# Mutating a nanobody against a bacterial nucleotidyl transferase domain protein

The target was a bacterial polymerase nucleotidyl transferase domain-containing protein.

Target sequence: MVTVSDEILEKLKRFLGMVSASGLHVERAILFGSYAKGSGGTWSDIDIALVSKDFTGIGFYDRKRVNPFLIKVDSRIEPHPFRSEDFTEENPFVKEILKQGIEITRDI

Starting nanobody, numbered sequentially: QVQLQESGGGLVQPGGSLRLSCAASGDDFEPKSEGWYRQSPGKQRELVATILDEGLRVHVYSVKGRFTISRENAKNAWYLQMNSLKPEDTGVYYCHAAFSTGSSSWGQGTQVTVSS

Predicted complex (target, then binder):
């Protein structure tokens, strides 16, 4: 058993690829929650933080912008959009994401 | 059948560095992802870092900035450069490859021990 399965990594790759192709520039993408800890079950959300200057900061509109892509990949994907300026450790939720998350980055 | 072989493990002091290598042999090695996992006693095998298609890399946050995964496409080999090692990095490190068939391959593991 492993903390993060190949299936989850492939789904995240596909989702982030579609988001990028839509013209939304994702600065940071971080898997967190049960799937990052290896405790995710069939009923658990796949929680992913998305950081972008292209987000409005209004969660309803920002999630709506990426929802079509998650439906095509896995409806358990739960996006957590953040504007770049809002993604700071002063926010306790962001601090927890950074503490236990799994970050996906681009080639240097 | 694909076989994976790790090398480069060992005993190192805190703050030291190691470079792990994984070499793949066998027919038609065309993975979707190549990676490194580790297992400490009493814990499940955890993801450390993975190379995905399209220039994406995945690192657990606890090793980001200290560990770097890289690949040499022409050699069917990938590496884990581990810097600033800490006692909590101690464990057995496994290389891993996943394929489009849904199958995967594991190495036998190499021990990394970080201790004074």
């Amino acid at each position: 058993m492993v903390t993060v399965s190949d299936e989850i990594l492939e789904k995240l790759k596909r989702f982030l690829g579609m988001v990028s192709a839509s013209g939304l520039h994702v600065e940071r993408a971080i898997l967190f929650g049960s799937y990052a800890k290896g405790s995710g079950g069939t009923w658990s959300d796949i929680d992913i933080a998305l950081v972008s200057k292209d987000f409005t900061g209004i969660g309803f509109y920002d999630r709506k912008r990426v929802n079509p892509f998650l439906i095509k990949v896995d409806s358990r994907i739960e996006p957590h959009p953040f504007r770049s300026e809002d993604f700071t450790e002063e926010n306790p939720f962001v601090k927890e994401i950074l503490k236990q998350g799994i970050e996906i980055t681009r080639d240097i | 059948q694909v076989q994976l072989q790790e090398s480069g493990g060992g005993l190192v002091q805190p703050g030291g560095s190691l470079r792990l290598s994984c070499a793949a042999s066998g027919d038609d090695f065309e993975p979707k992802s190549e990676g490194w996992y580790r297992q400490s006693p009493g814990k499940q095998r955890e993801l450390v870092a993975t190379i995905l298609d399209e220039g994406l890399r995945v690192h657990v946050y606890s090793v980001k900035g200290r560990f770097t995964i890289s690949r040499e496409n022409a050699k069917n080999a990938w590496y884990l450069q581990m810097n600033s090692l800490k006692p909590e990095d101690t464990g057995v490190y496994y290389c891993h490859a996943a394929f489009s068939t849904g199958s995967s391959s594991w190495g036998q593991g190499t021990q990394v021990t970080v201790s004074s």

All structures and effects described here were predicted rather than measured, and real binding may differ.

## 1. G55N

With G55N in the nanobody's CDR2, predicted binding got better. Asparagine kept glycine's backbone hydrogen bond to target D107, while nearby binder L52 gained packing against target L9 and a backbone hydrogen bond to target K13. Replacing flexible glycine may have steadied the loop. G55N became the baseline.

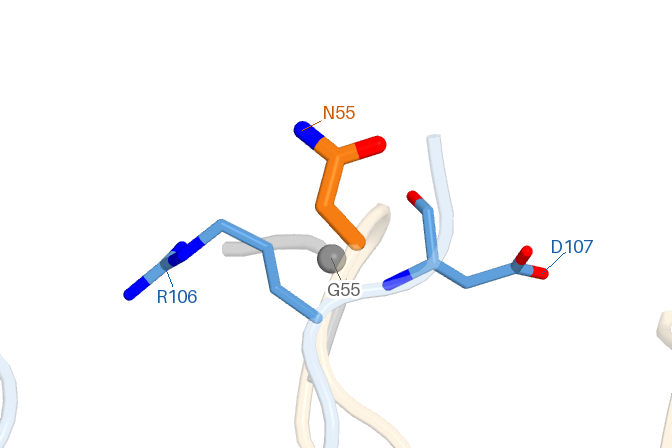
G55N near target R106 and D107, with the old side chain gray, the new one orange and target residues blue. Throughout, dashed lines are the polar contacts of just the one model drawn; the text goes by what most predictions agree on, which may be fewer bonds.

## 2. A98Y

For the A98Y mutant, predicted affinity stayed level with the baseline. This CDR3 alanine rested against D6 on a target helix, and tyrosine reached E10 as well. Laying a ring against acidic residues apparently added little, and the mutation was not kept.

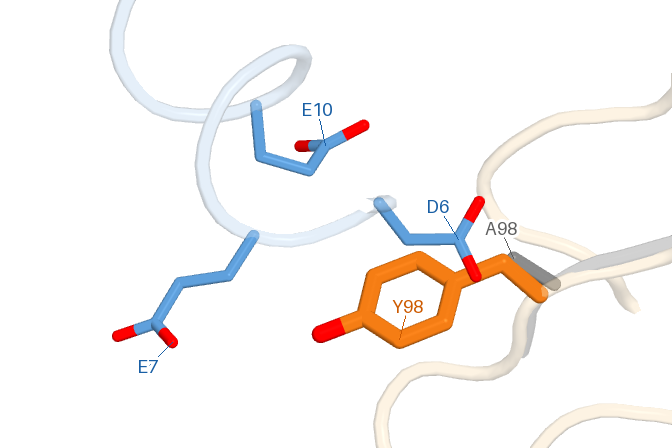
A98Y beside target D6, E7 and E10.

## 3. L52Q

In silico, L52Q's affinity declined sharply. The CDR2 leucine had sat against L9 and K13 of the target helix, but with glutamine the complex could not be modelled reliably. A polar amide was probably a poor partner for the greasy side chain of L9.

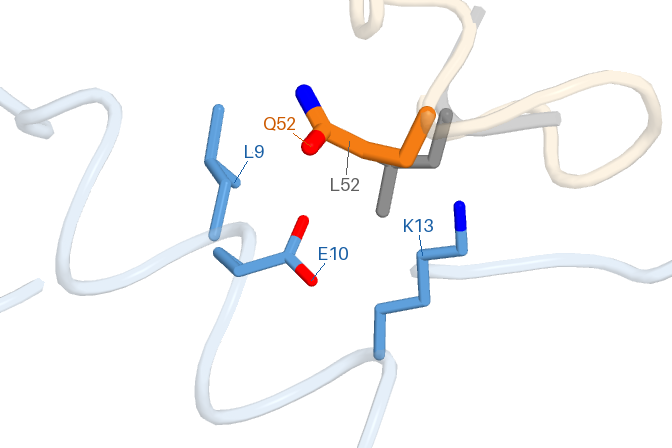
L52Q laid onto the earlier design's pose, with target L9, E10 and K13.

## 4. D53P

When it came to D53P, predicted binding got much worse. The CDR2 aspartate had touched target K13, and no trustworthy pose emerged for the mutant. Proline removes a negative charge beside that lysine and restricts the backbone, either of which could have mattered.

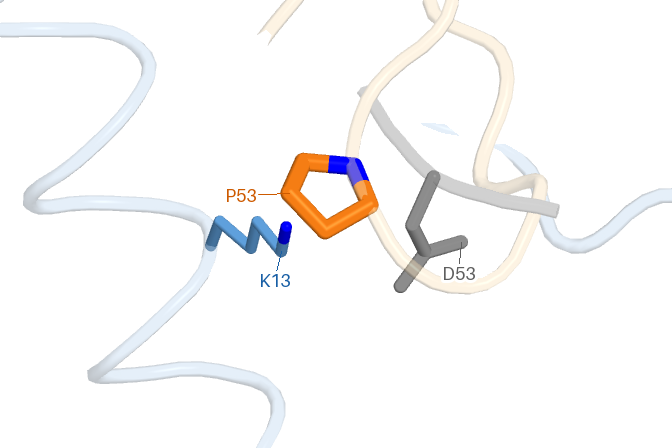
D53P superimposed on the earlier design's pose, beside target K13.

## 5. L52S

For L52S, computed affinity fell steeply, and the nanobody's placement became uncertain. Serine is small and polar, so it presumably could not cover target L9 and the hydrocarbon stem of K13 as leucine had.

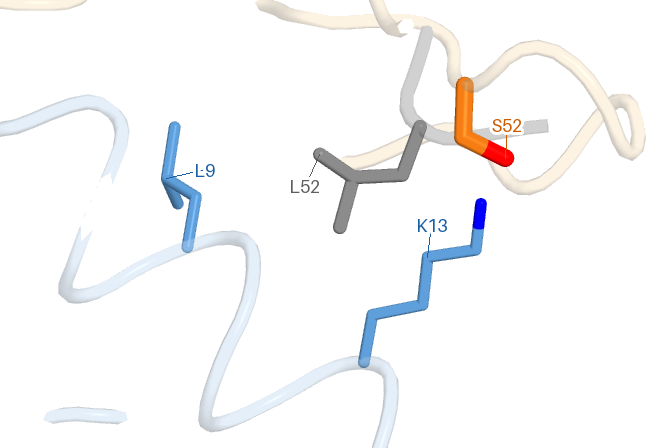
L52S laid onto the earlier design's pose, with target L9 and K13.

## 6. N55P

In silico, N55P's affinity declined relative to the baseline. Proline touched target R106 and I108, but the backbone hydrogen bond to D107 disappeared, as did the one from binder L52 to target K13. Proline has no backbone NH and allows few conformations, so it may have pulled the loop out of its bonding geometry.

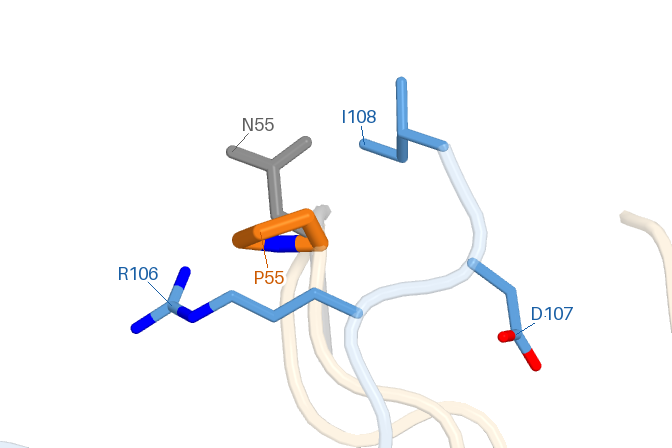
N55P next to target R106, D107 and I108.

## 7. L52Y

With L52Y, predicted binding got far worse, and no dependable arrangement of the two proteins was found. Tyrosine offers plenty of hydrophobic surface, but its rigid ring and polar tip may not have fitted where leucine met target L9 and K13.

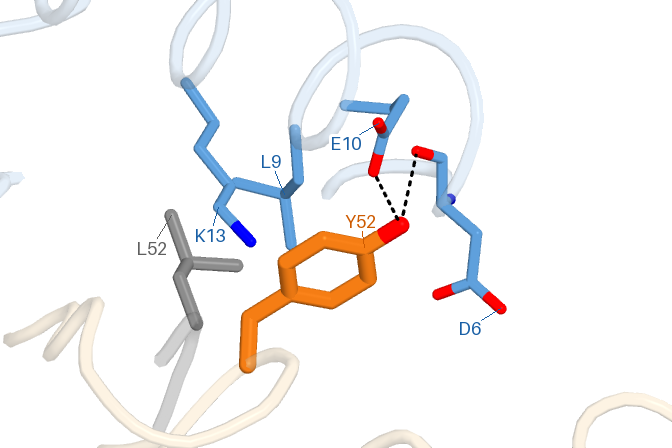
L52Y with target D6, L9, E10 and K13.

## 8. L56F

For L56F in CDR2, predicted affinity fell a long way. Leucine had only grazed target K13, I104, T105 and R106, between the helix and a strand. Phenylalanine packed against K13 and R106 but lost the other two.

Elsewhere, the hydrogen bonds from binder L52 to target K13 and from binder H96 to target D6 vanished, along with binder Q44's contact with target V2. Such scattered losses suggest that the ring shifted the whole nanobody.

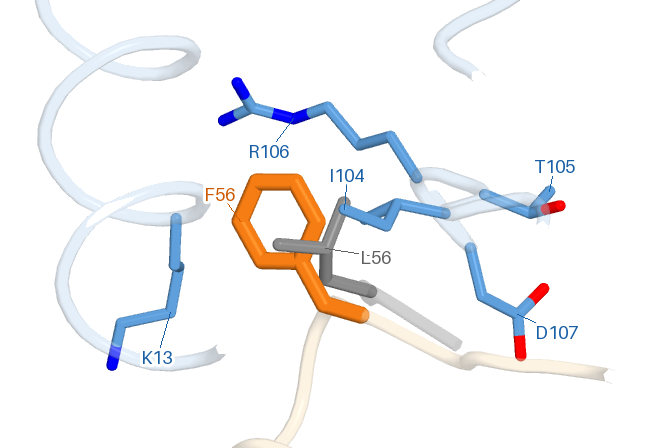
L56F among target K13, I104, T105, R106 and D107.

## 9. L52F

In silico, L52F's affinity declined, though less than with the other replacements for this leucine. Phenylalanine kept target L9 and reached D6 and E10, but lost both the packing and the hydrogen bond to K13.

The framework contacts changed too. Binder Y37 traded target V2 and V4 for M1 and T3, and binder Q44 lost V2. A purely hydrophobic ring seemed more tolerable than a polar group here, but still the wrong shape.

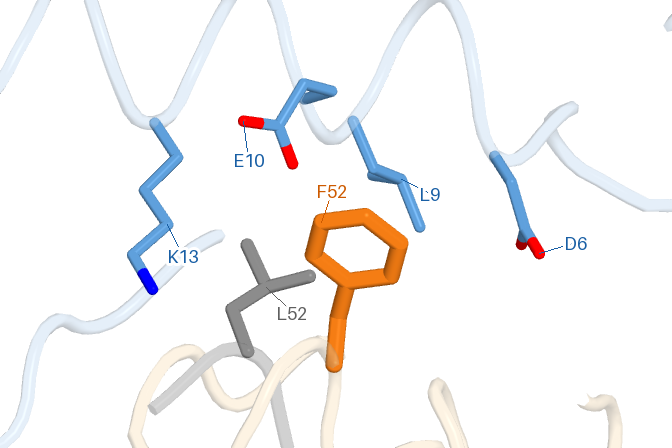
L52F against target D6, L9, E10 and K13.

## 10. D53E

When it came to D53E, predicted binding got much worse, with no credible pose. Glutamate keeps the negative charge next to target K13 and adds just one methylene, so the contacts offered no clear explanation for so large a drop.

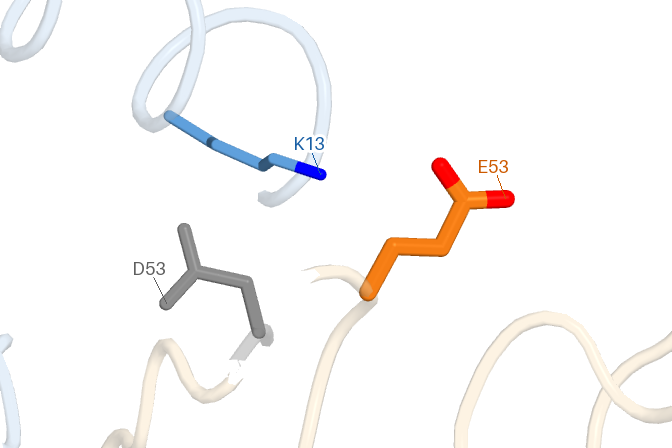
D53E beside target K13.

## 11. V58R

For V58R, computed affinity fell heavily, and the binding mode was left unresolved. This CDR2 valine had packed against target L9 and I104, a hydrophobic patch where helix meets strand. Arginine would probably have forced both bulk and an unpaired charge into that space.

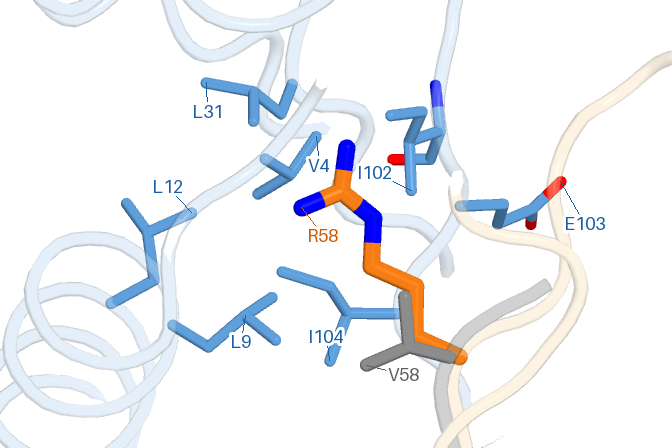
V58R laid onto the earlier design's pose, with target V4, L9, L12, L31 and I102 to I104.

## 12. L56H

In silico, L56H's affinity dropped far below the baseline's, and the model could not place the nanobody with confidence. Like phenylalanine, histidine put a stiff ring where leucine had lightly touched target K13 and I104 to R106. Its polarity may also have suited I104 poorly.

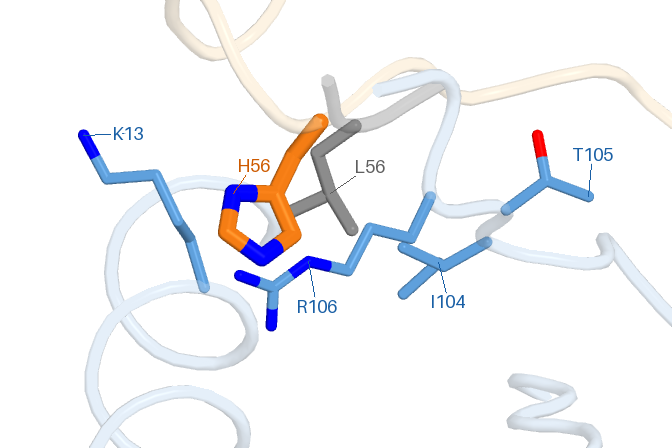
L56H near target K13, I104, T105 and R106.

## 13. V58A

With V58A, predicted binding got better. Alanine kept valine's contact with target I104 and gave up L9. Binder H59 gained packing against target E103, while binder Q44 lost target V2. The smaller side chain may have let CDR2 settle more comfortably along the target strand. G55N+V58A became the baseline.

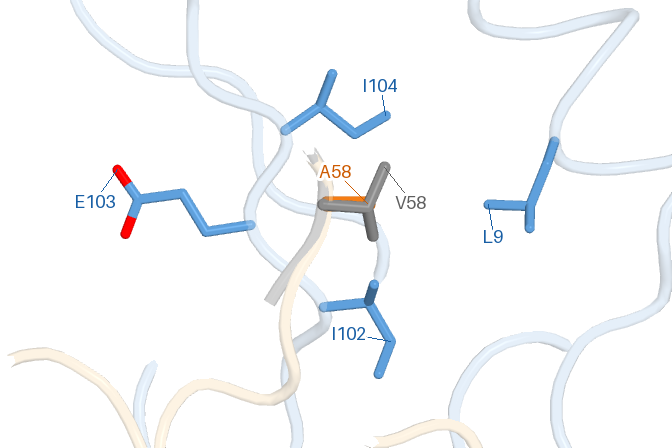
V58A with target L9, I102, E103 and I104.

## 14. L56M

For L56M, predicted affinity stayed level. In the new baseline, leucine packed against target K13, I104 and R106, and methionine retained the first two. A flexible hydrophobic chain could apparently adapt where the rings had not, although those were tested on the previous baseline. Leucine stayed.

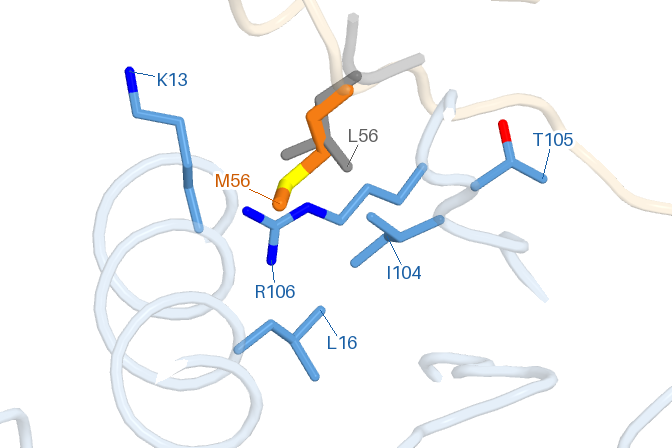
L56M among target K13, L16, I104, T105 and R106.

## 15. A98Y

In silico, A98Y added to G55N+V58A had an affinity on par with that baseline. Tyrosine again extended the contact from target D6 to E10, while binder L47 lost its contact with target L9. The position evidently had room for a ring without rewarding it, and alanine was retained.

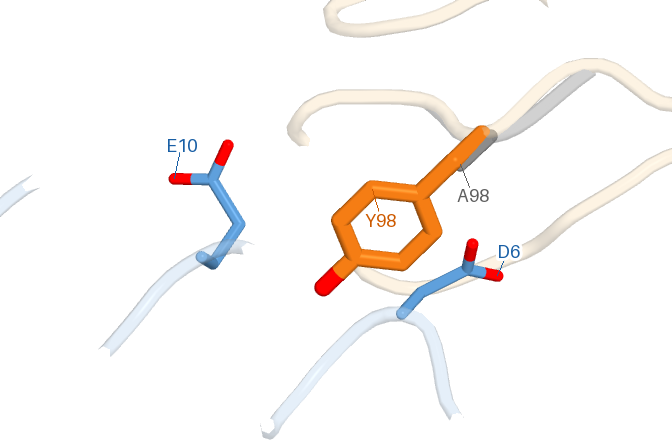
A98Y beside target D6 and E10.

## 16. D53E

When D53E was tried on G55N+V58A, predicted binding stayed about where it was. Aspartate had formed a salt bridge with target K13 in this baseline. Glutamate still touched K13 but paired with R106 instead, and binder L47 lost target L9.

Swapping one salt bridge for another plausibly left things even. The mutation was not kept, but its contrast with mutant 10 suggests that its effect depended on the rest of CDR2.

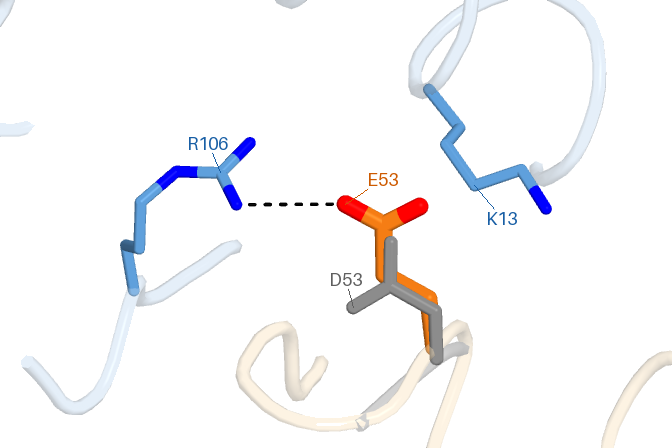
D53E with target K13 and R106.

## 17. H59Y

For H59Y in CDR2, computed affinity stayed level. Tyrosine preserved the backbone hydrogen bond to target E103 but lost histidine's packing against it. The main chain probably did most of the work here, and the baseline was unchanged.

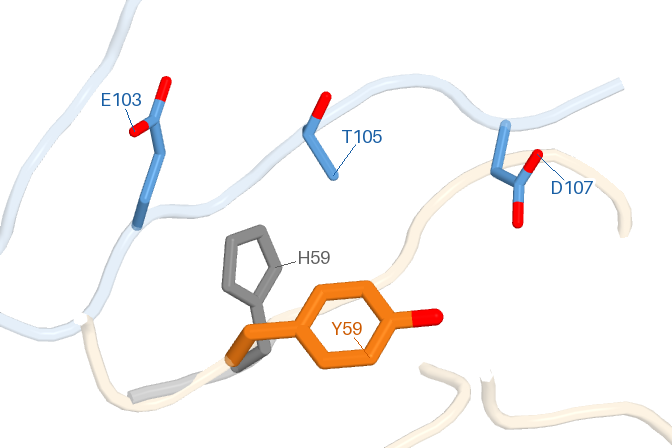
H59Y near target E103, T105 and D107.

## 18. A58N

In silico, A58N's affinity declined drastically, leaving no convincing model of the complex. Alanine had presented just a methyl group to target I104. Asparagine is larger and polar, and its amide would likely have lacked hydrogen-bonding partners on that hydrophobic patch.

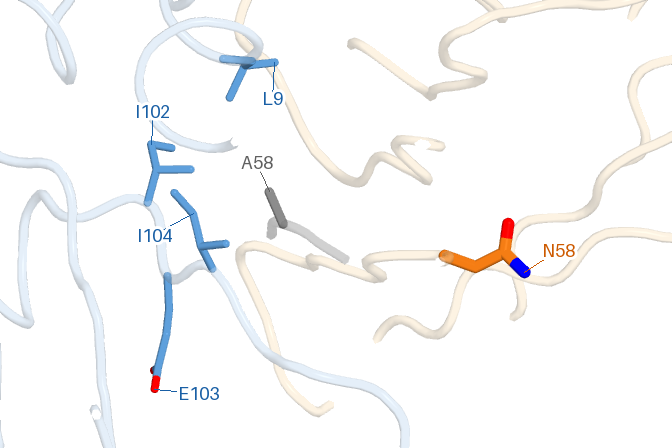
A58N laid onto the earlier design's pose, with target L9, I102, E103 and I104.

## The resulting design

The best design was G55N+V58A. It had a confidently modelled interface and was predicted to bind far better than the starting nanobody.

Final sequence: QVQLQESGGGLVQPGGSLRLSCAASGDDFEPKSEGWYRQSPGKQRELVATILDENLRAHVYSVKGRFTISRENAKNAWYLQMNSLKPEDTGVYYCHAAFSTGSSSWGQGTQVTVSS

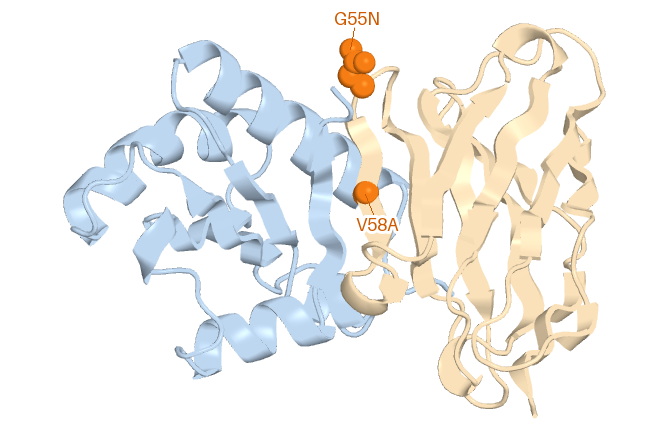
The whole final complex, with the target pale blue, the binder pale orange and the side chains that differ from the start as orange spheres.

## What this target wants from a binder

The predictions favored a CDR2 that ran along the target's strand and the loop after it. Binder N55, R57, H59 and framework Y61 made backbone hydrogen bonds to target D107, T105, E103 and G101, respectively. Asparagine did best at binder position 55, while position 59 accepted histidine or tyrosine.

Around target L9, K13 and I104, the model preferred nonpolar, nonaromatic binder side chains: leucine at 52, leucine or methionine at 56, and alanine over valine at 58. An acidic residue suited binder position 53, with aspartate the safer choice, and enlarging A98 brought no gain.

Other contacts were never tested by mutation. Binder K32, R57 and K64 formed salt bridges with target E10, D107 and E103, respectively, and binder H96 hydrogen bonded to target D6. Framework Y37, Q44 to L47 and W106 held the target's N-terminus.

The predictions argued against proline at binder positions 53 and 55, rings at 52 and 56, and polar or charged side chains at 52 and 58. Overall, they favored a comfortable fit that preserved the backbone pairing over extra side-chain bulk.